# Questions and answers on a minibinder for a DUF6318 domain protein

Which part of the target does the binder cover? It covers a strand near the end of the target's chain, along with the neighbouring strands and loops. The target is the DUF6318 domain-containing protein from Arthrobacter, and the sequence shown may be one domain of it.

Target sequence: MPKDASLKSQQGLEAFIPYWFETVSYAYETGDLEKIKSITSPECALCNAVFEDISSWTVEERWIVGGKLQVTKIEDRYVQTTSGGYAPYIFFSQEPLSYYSSGSLEGESDGIAEPTLWIPEVHYRAGAWHMVDLARPEGAKE

The binder is a minibinder of 63 residues, and it is the first template.

Starting binder sequence: GKKTYLHFKGSERRAYDWLRFIVYDILKENGVDDPTNELIDKYVPVLKKFLKDNGFVFVVTKQ

Co-folded model of the target and the binder:
Amino acid sequence: MPKDASLKSQQGLEAFIPYWFETVSYAYETGDLEKIKSITSPECALCNAVFEDISSWTVEERWIVGGKLQVTKIEDRYVQTTSGGYAPYIFFSQEPLSYYSSGSLEGESDGIAEPTLWIPEVHYRAGAWHMVDLARPEGAKE
Amino acid sequence: GKKTYLHFKGSERRAYDWLRFIVYDILKENGVDDPTNELIDKYVPVLKKFLKDNGFVFVVTKQ
């Protein structure tokens, strides 16, 4: 983790965000969720869905190739939400994913080719930032 | 008339905070350097009415 990511400040928050996304990428690459779960609250429903996708696949002789997440822009007002956290706007993309079982390609996903906006809720708790929630606007109409 | 549906995946609280940040941005663009929570909260209903009057409907769904 970058040194700055432990700071209780705008600088610290803006260092934590890319680290969080890099740690998700590590979880895709390795199937190891220990670190990402240590910086994520169990309250985060979208986070838990991502973790379940990884853990449900990466058992025994199964792994994922690709899926790297890259933060392309952070719009951070450093203004507290009504619950006392911070909600920077995070634009990111994700490389394509390939799902393998015993060396055989079993599935693919295009990832997220175009920058996509997620709006986290991040709290500073016990000397460290934690991802508490992820929300997202999905644009007009359905 | 015709309605436009704006989907937000999260909670009602998170959707409210999203509207607050839109108000914050509008106030900053109009010369308010440090919008207070009181001022922001005063204008959230105004933003909601403006959006409704222009055919926007918010739909909040949990993830």

What does this surface look like? The target's strand from D133 to K141 mixes charged residues (D133, R136, E138, K141) with small or greasy ones (L134, A135, P137, A140). Beside it lie I119, P120 and the acidic E121, then Y89, R77, V79 and the polar T81, T82 and S83. The binder's first strand runs along R136 to K141, pairing backbone to backbone, while its first helix faces the rest.

How far can the answers be trusted? Everything here, structures and binding effects alike, is inferred by computation, and nothing has been observed in an experiment. Each variant is compared with the template, the best design so far, and replaces it only if it is predicted to bind better.

## 1. R to F at position 14

In the template, the binder's R14, on the first helix, forms salt bridges with the target's E121 and D133, hydrogen-bonds to the backbone of I119 and P120, and touches A135. True or false: R to F at position 14 would cost the binder some of its binding to the target.

Prediction: True, and the loss is large. The template stays. The model no longer places the binder dependably, so no new contacts can be read. One possible reason is shape: a stiff aromatic ring replaces a long, flexible chain.

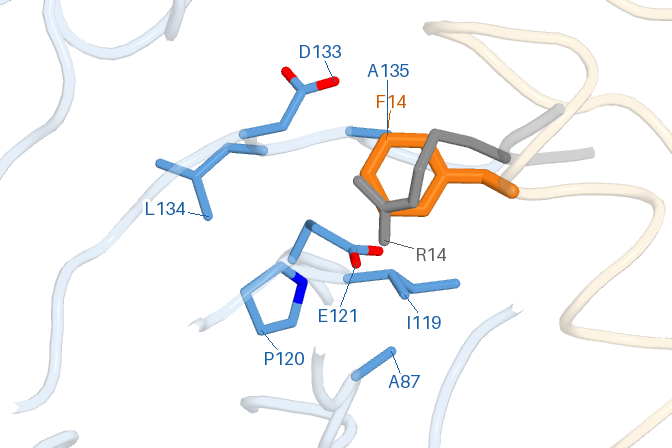
R to F at position 14, with the old side chain in gray, the new one in orange and target residues, including E121, D133 and A135, in blue. The close-ups each come from a single predicted structure, whose polar contacts are dashed; a bond that most other predictions lack is treated as absent in the text.

## 2. L to Q at position 6, with Y to F at position 16

The binder's L6, on the first strand, rests against the target's A140. Y16, on the helix, touches T82. What would you expect if both mutations were applied to the binder and then tested against the target?

Prediction: Expect much weaker binding; the template is kept. The modelled complex has no reliable arrangement. Polar glutamine may suit the greasy spot by A140 poorly, but the two mutations cannot be told apart.

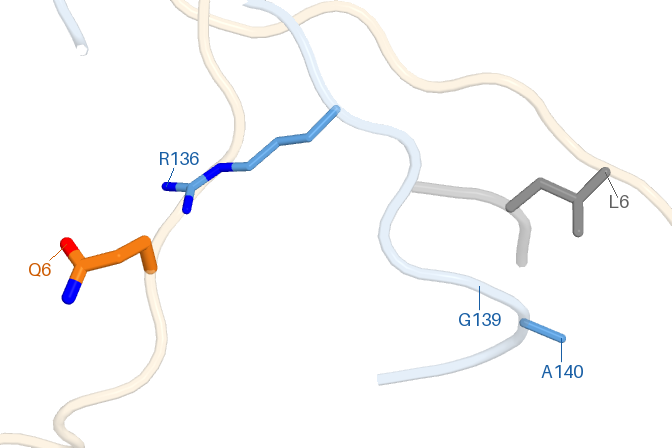
L to Q at position 6, laid onto the earlier design's pose, near the target's R136, G139 and A140.

## 3. K to E at position 9, with D to W at position 17

The binder's K9 pairs backbone to backbone with the target's R136 and forms a salt bridge with E138. D17, on the helix, hydrogen-bonds to T82 and touches T81. Could you give a verdict on this pair: a help, a hindrance, or neither for binding the target?

Prediction: A hindrance, and a large one, so the template does not change. The binder's position becomes uncertain. A likely problem is that glutamate at position 9 sets a negative charge beside the negative E138, though the tryptophan may share the blame.

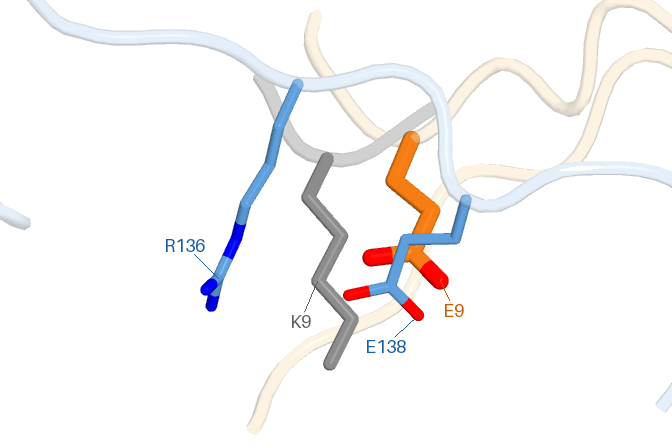
K to E at position 9, laid onto the earlier design's pose, near the target's R136 and E138.

## 4. Y to N at position 5, F to Y at position 8 and D to K at position 25

The binder's Y5 pairs through its backbone with the target's K141 and also touches it. F8 covers A135, R136 and P137, and D25 forms a salt bridge with R77. True or false: these three mutations would cost the binder some of its binding to the target.

Prediction: True, with a large loss; the template remains. No trustworthy contacts survive in the model. Lysine at position 25 would bring a positive charge towards the positive R77, a plausible cause, but nothing here isolates it.

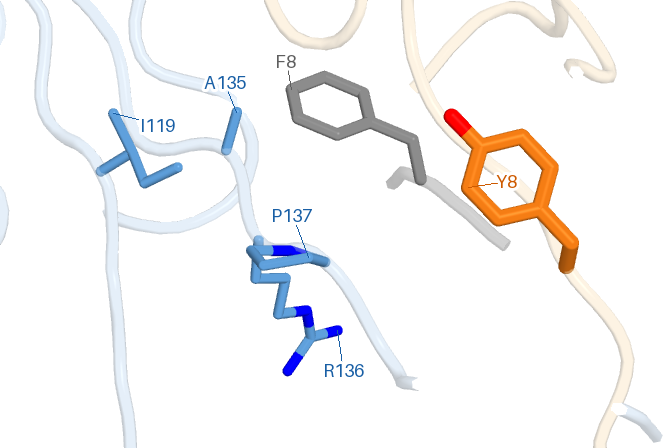
F to Y at position 8, laid onto the earlier design's pose, near the target's I119, A135, R136 and P137.

## 5. F to L at position 21, with Q to N at position 63

The binder's F21, on the helix, touches the target's R77, V79, A87 and Y89. Q63, near the end of the chain, touches L46 and hydrogen-bonds to R136 and to the backbone of L134. What would you expect from this pair?

Prediction: Expect stronger binding, by a plain margin. This variant becomes the new template. L21 keeps only R77 and Y89, N63 keeps all its contacts, and the binder's F8 loses P137. With contacts lost rather than gained, the interface does not explain the improvement.

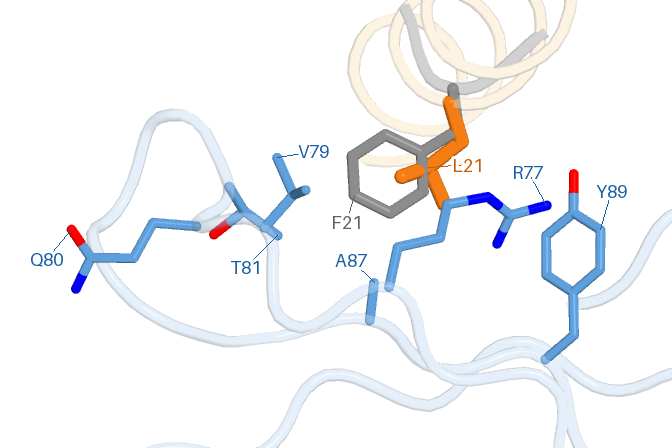
F to L at position 21, near target residues including R77, V79, A87 and Y89.

## 6. H to F at position 7, R to F at position 13 and R to A at position 14

The binder's H7 pairs through its backbone with the target's E138 and touches K141. R13 hydrogen-bonds to S83 and forms a salt bridge with E121. R14 still bridges to E121 and D133. Is this trio a help, a hindrance, or neither?

Prediction: A hindrance, again large, and the template holds. The model cannot settle on where the binder sits. Two positive charges facing acidic target residues vanish together, which may matter, but no single mutation can be blamed.

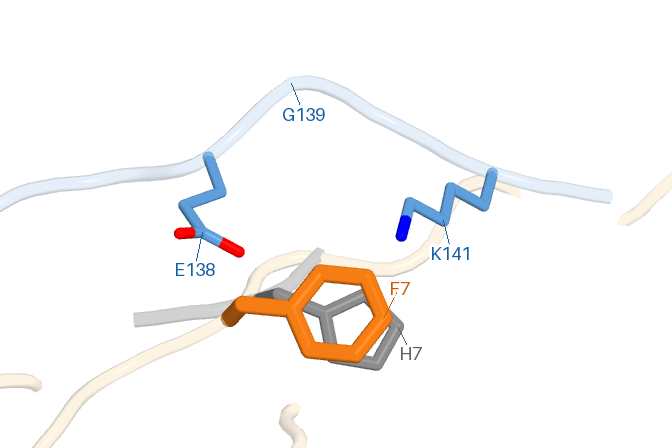
H to F at position 7, laid onto the earlier design's pose, near the target's E138, G139 and K141.

## 7. Y to N at position 5, L to I at position 6 and R to Y at position 13

The binder's Y5 pairs with the target's K141 and touches E142 as well. L6 rests on A140, and R13 holds S83 and E121. True or false: this trio would cost the binder some of its binding to the target.

Prediction: True, and heavily; the template is unchanged. The predicted complex is too uncertain to read. Tyrosine at position 13 cannot replace the arginine's charge opposite E121, which is one possible reason among three mutations.

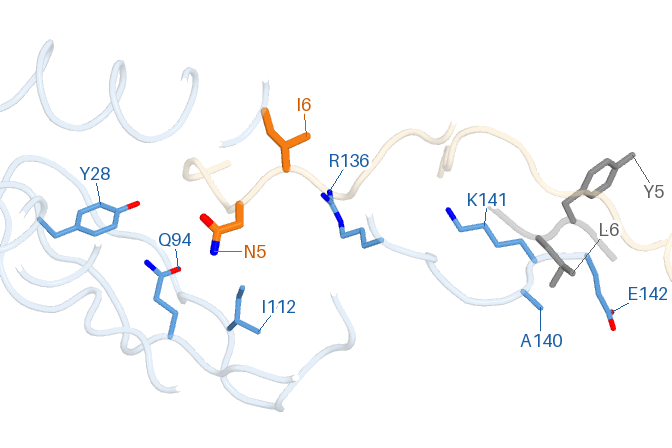
Y to N at position 5 and L to I at position 6, laid onto the earlier design's pose, near target residues including A140, K141 and E142.

## 8. F to P at position 8

The binder's F8 sits mid-strand and touches the target's A135 and R136. What would you expect if F to P at position 8 were applied on its own?

Prediction: Expect far weaker binding, so the template stays in place. The binder has no dependable position in the model. Proline fits poorly into strands and lacks the aromatic ring, and either fault could be responsible.

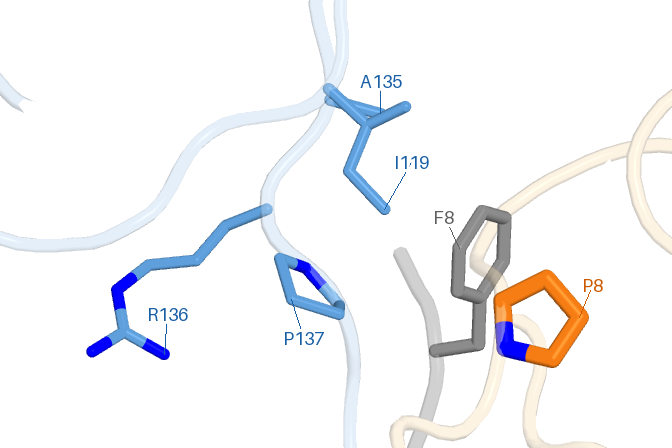
F to P at position 8, near the target's I119, A135, R136 and P137.

## 9. R to K at position 14

The binder's R14 has the same partners: salt bridges to the target's E121 and D133, and hydrogen bonds to the backbone of I119 and P120. Lysine keeps the positive charge. Is the mutation a help, a hindrance, or neither?

Prediction: A hindrance, and a large one; the template survives. With no settled arrangement, the new contacts are unknown. Since charge is kept and size is similar, the contacts do not clearly explain so large a loss.

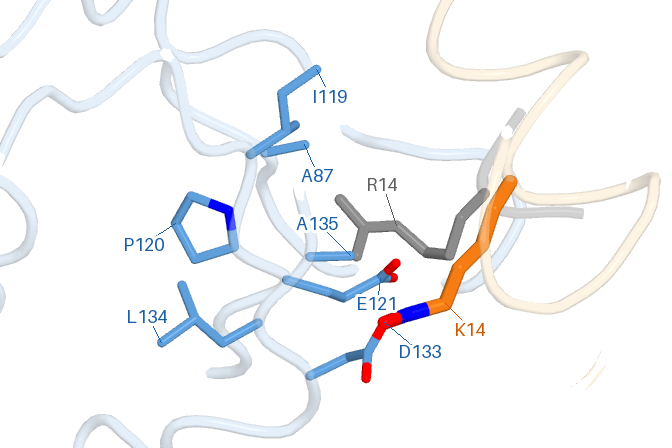
R to K at position 14, near target residues including I119, E121, D133 and A135.

## 10. K to Y at position 3, with I to K at position 22

Both binder residues sit at the fringe. K3 comes only loosely near the target's K141 and E142, and I22 only loosely near Y89. True or false: this pair would cost the binder some of its binding to the target.

Prediction: True, by a wide margin, and the template carries on. The model gives no firm placement. Such slight contacts do not account for the size of the loss, and the mutations cannot be separated.

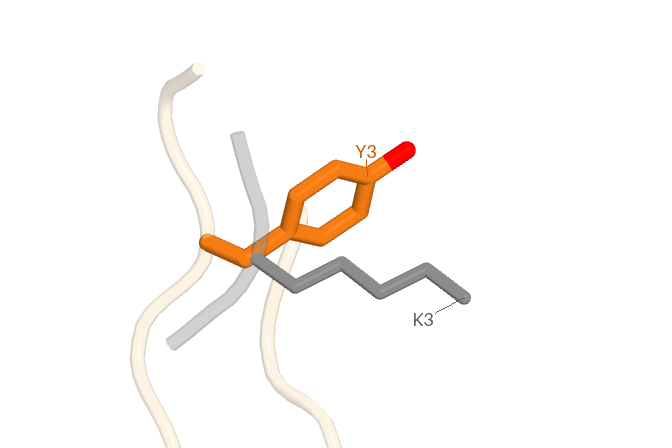
K to Y at position 3, with no target residue close enough to be drawn.

## 11. H to Y at position 7, with W to I at position 18

The binder's H7 pairs through its backbone with the target's E138 and touches K141. W18, on the helix, hydrogen-bonds to Y89 and covers Y89, I119 and P137. What would you expect from this pair?

Prediction: Expect much weaker binding; the template does not move. The interface cannot be read with confidence. Isoleucine has neither tryptophan's broad ring nor its ability to hydrogen-bond through the side chain, a likely but unisolated cause.

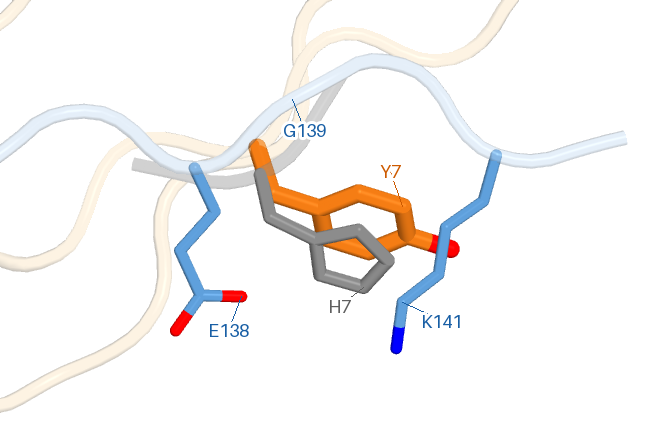
H to Y at position 7, near the target's E138, G139 and K141.

## 12. L to I at position 6, with R to M at position 14

The binder's L6 touches the target's A140. R14 bridges to E121 and D133 and hydrogen-bonds to the backbone of I119 and P120. Is this pair a help, a hindrance, or neither?

Prediction: A help, by a plain margin, and the new template. M14 now touches D133, L134 and A135, while I6 has no steady contact. F8 regains P137 and K9 its salt bridge with E138, though K2 loses E142 and Y5 loses its touch on K141. Methionine, long and greasy, may suit L134 and A135, but the pair shares the credit.

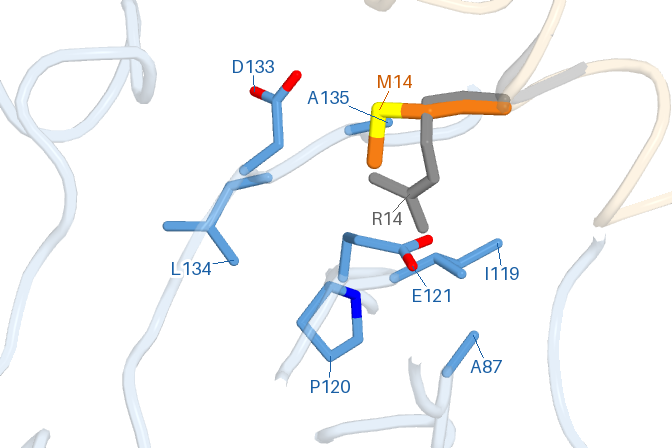
R to M at position 14, near target residues including I119, D133, L134 and A135.

## 13. F to R at position 8, with R to K at position 13

The binder's F8 touches the target's A135 and P137, and R13 hydrogen-bonds to S83. True or false: this pair would cost the binder some of its binding to the target.

Prediction: True, and the cost is large; the template stands. The binder's placement is lost in the model. Arginine at position 8 trades a greasy ring for a charge close to the positive R136, which may hurt, though lysine at position 13 could contribute.

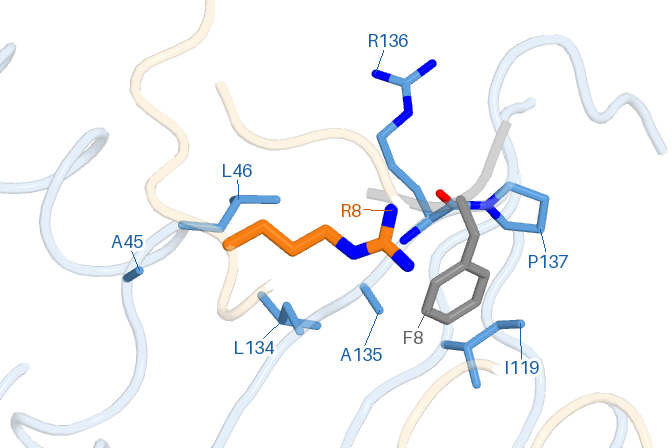
F to R at position 8, laid onto the earlier design's pose, near target residues including A135, R136 and P137.

## 14. D to E at position 17

The binder's D17 hydrogen-bonds to the target's T82, both side chain and backbone, and touches T81, with the like-charged E121 nearby. What would you expect from D to E at position 17 alone?

Prediction: Expect stronger binding, plainly so. This is the new template. E17 keeps both hydrogen bonds and T81. Elsewhere, K2 gains a salt bridge with E142 and R13 one with D133, while M14 swaps L134 for I119. The longer acid keeps its role, and the added salt bridges may explain the gain.

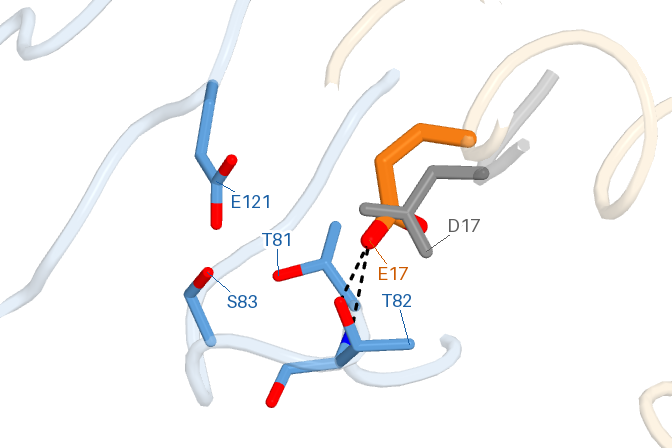
D to E at position 17, near the target's T81, T82, S83 and E121.

## 15. K to Q at position 3, with E to P at position 17

The binder's K3 lies loosely near the target's K141 and E142. E17 holds T82 by hydrogen bonds and touches T81. Is this pair a help, a hindrance, or neither?

Prediction: A hindrance, and a severe one; the template is retained. No reliable contacts remain to describe. Proline tends to disrupt helices and cannot replace glutamate's hydrogen bonds, so it is the likelier culprit, though this is not isolated.

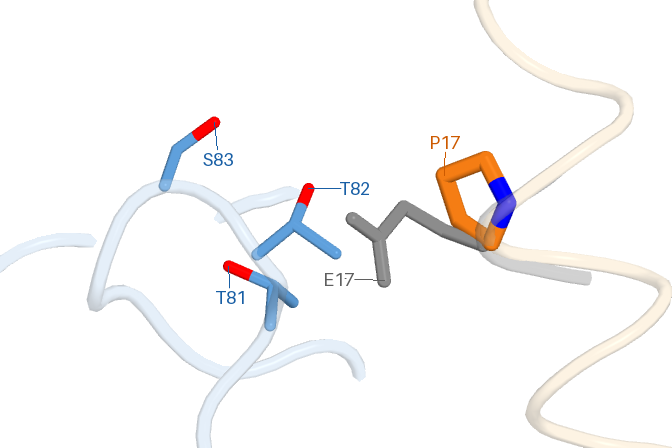
E to P at position 17, laid onto the earlier design's pose, near the target's T81, T82 and S83.

## 16. Y to E at position 5, K to R at position 9 and K to P at position 62

The binder's Y5 pairs through its backbone with the target's K141 and touches E142. K9 pairs likewise with R136 and touches E138. K62 has no steady contact. True or false: this trio would cost the binder some of its binding to the target.

Prediction: False; it gains binding, by a plain margin, and becomes the template. Both backbone pairings persist, and R9 forms a salt bridge with E138. T4 now touches E142 and H7 touches E138, while P62 touches nothing. The new salt bridge may help, but the credit is shared.

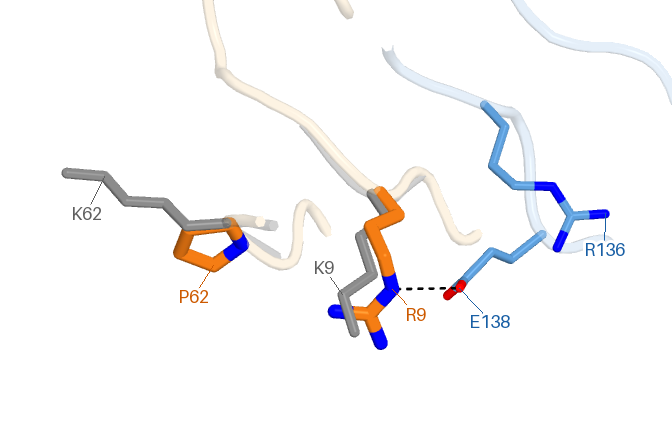
K to R at position 9 and K to P at position 62, near the target's R136 and E138.

## 17. E to D at position 5, with R to L at position 20

The binder's E5 pairs through its backbone with the target's K141. R20, on the helix, hydrogen-bonds to the backbone of Q80 and touches T82. What would you expect from this pair?

Prediction: Expect far weaker binding, with the template unchanged. D5 keeps its pairing, but L20 only grazes T82. E17 gains a touch on T82, H7 loses E138, and the binder's N37 loses its hydrogen bond to Q80. Leucine's side chain cannot hydrogen-bond, a probable but unisolated reason.

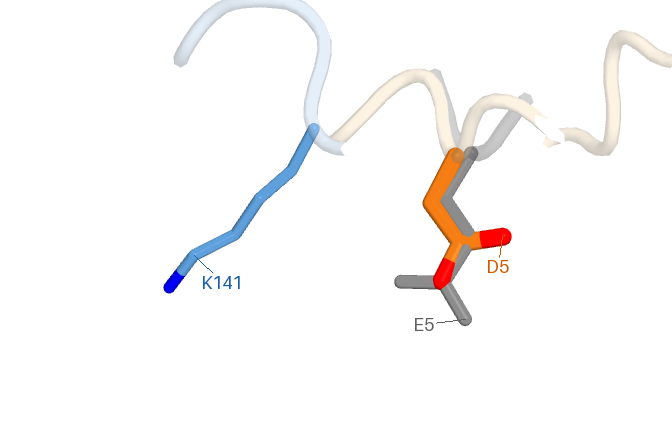
E to D at position 5, near the target's K141.

## 18. I to T at position 6

The binder's I6 lies loosely near the target's G139 and A140. Is I to T at position 6 a help, a hindrance, or neither?

Prediction: A hindrance, surprisingly large for so light a contact; the template stays. T6 stays loosely near A140 only. T4 loses E142, and H7 loses its backbone pairing with G139. Threonine is more polar than isoleucine, which may weaken this stretch of strand.

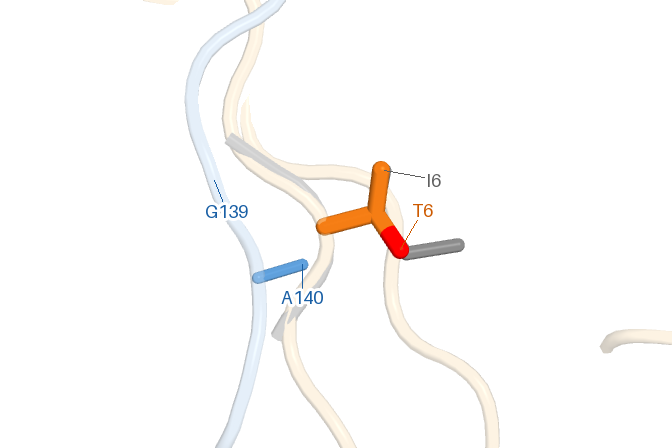
I to T at position 6, near the target's G139 and A140.

## 19. E to V at position 5

The binder's E5 pairs through its backbone with the target's K141. True or false: E to V at position 5 would cost the binder some of its binding to the target.

Prediction: True, binding is lost, plainly though not drastically, and the template is kept. V5 keeps the pairing, but T4 loses E142 and H7 loses E138. Losing a negative charge near the positive K141 may play a part.

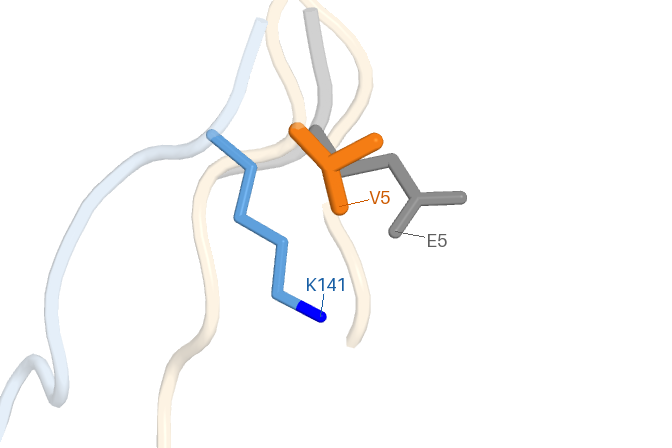
E to V at position 5, near the target's K141.

## Which design comes out best?

The template from variant 16 is the best overall, and its predicted binding is far better than the starting design's.

Final binder sequence: GKKTEIHFRGSERMAYEWLRLIVYDILKENGVDDPTNELIDKYVPVLKKFLKDNGFVFVVTPN

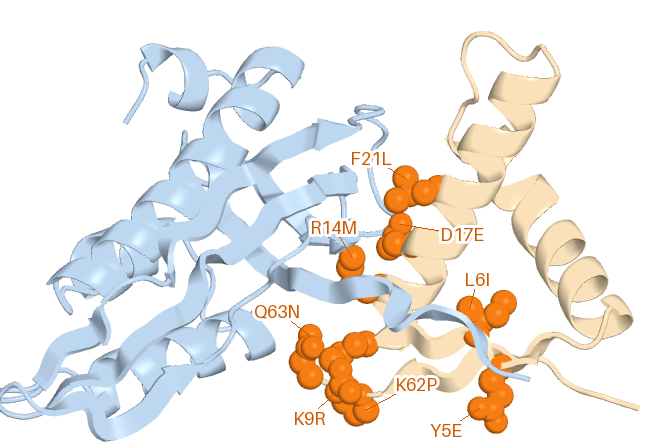
The whole final complex, with the target in pale blue, the binder in pale orange and the side chains that differ from the start as orange spheres.

## What does this target want from a binder?

The predictions favor a binder strand that pairs with the target's R136, E138, G139 and K141. Within it, position 8 wants a phenylalanine: proline alone fails, and tyrosine and arginine fail in company. Position 9 wants a positive charge for E138, with arginine in the best design. Position 6 favors a greasy residue, since threonine alone fails. At position 5, glutamate does better than valine; asparagine and aspartate appear only in failing groups.

On the helix, position 13 favors arginine near E121 and D133, although its replacements were never tried alone. Position 14 accepts methionine, at least alongside isoleucine at position 6, whereas phenylalanine and lysine each fail alone. Position 17 wants glutamate for T82. Tryptophan at 18, arginine at 20 and aspartate at 25, facing Y89, Q80 and R77, look worth keeping, though each was changed only in company. Leucine at 21 and asparagine at 63 arrived together, so their separate value is unknown.

What is best avoided? The predictions speak against proline in the pairing strand and, less certainly, in the helix. They also caution against a negative charge facing E138 or a positive one facing R77, though neither was tested alone.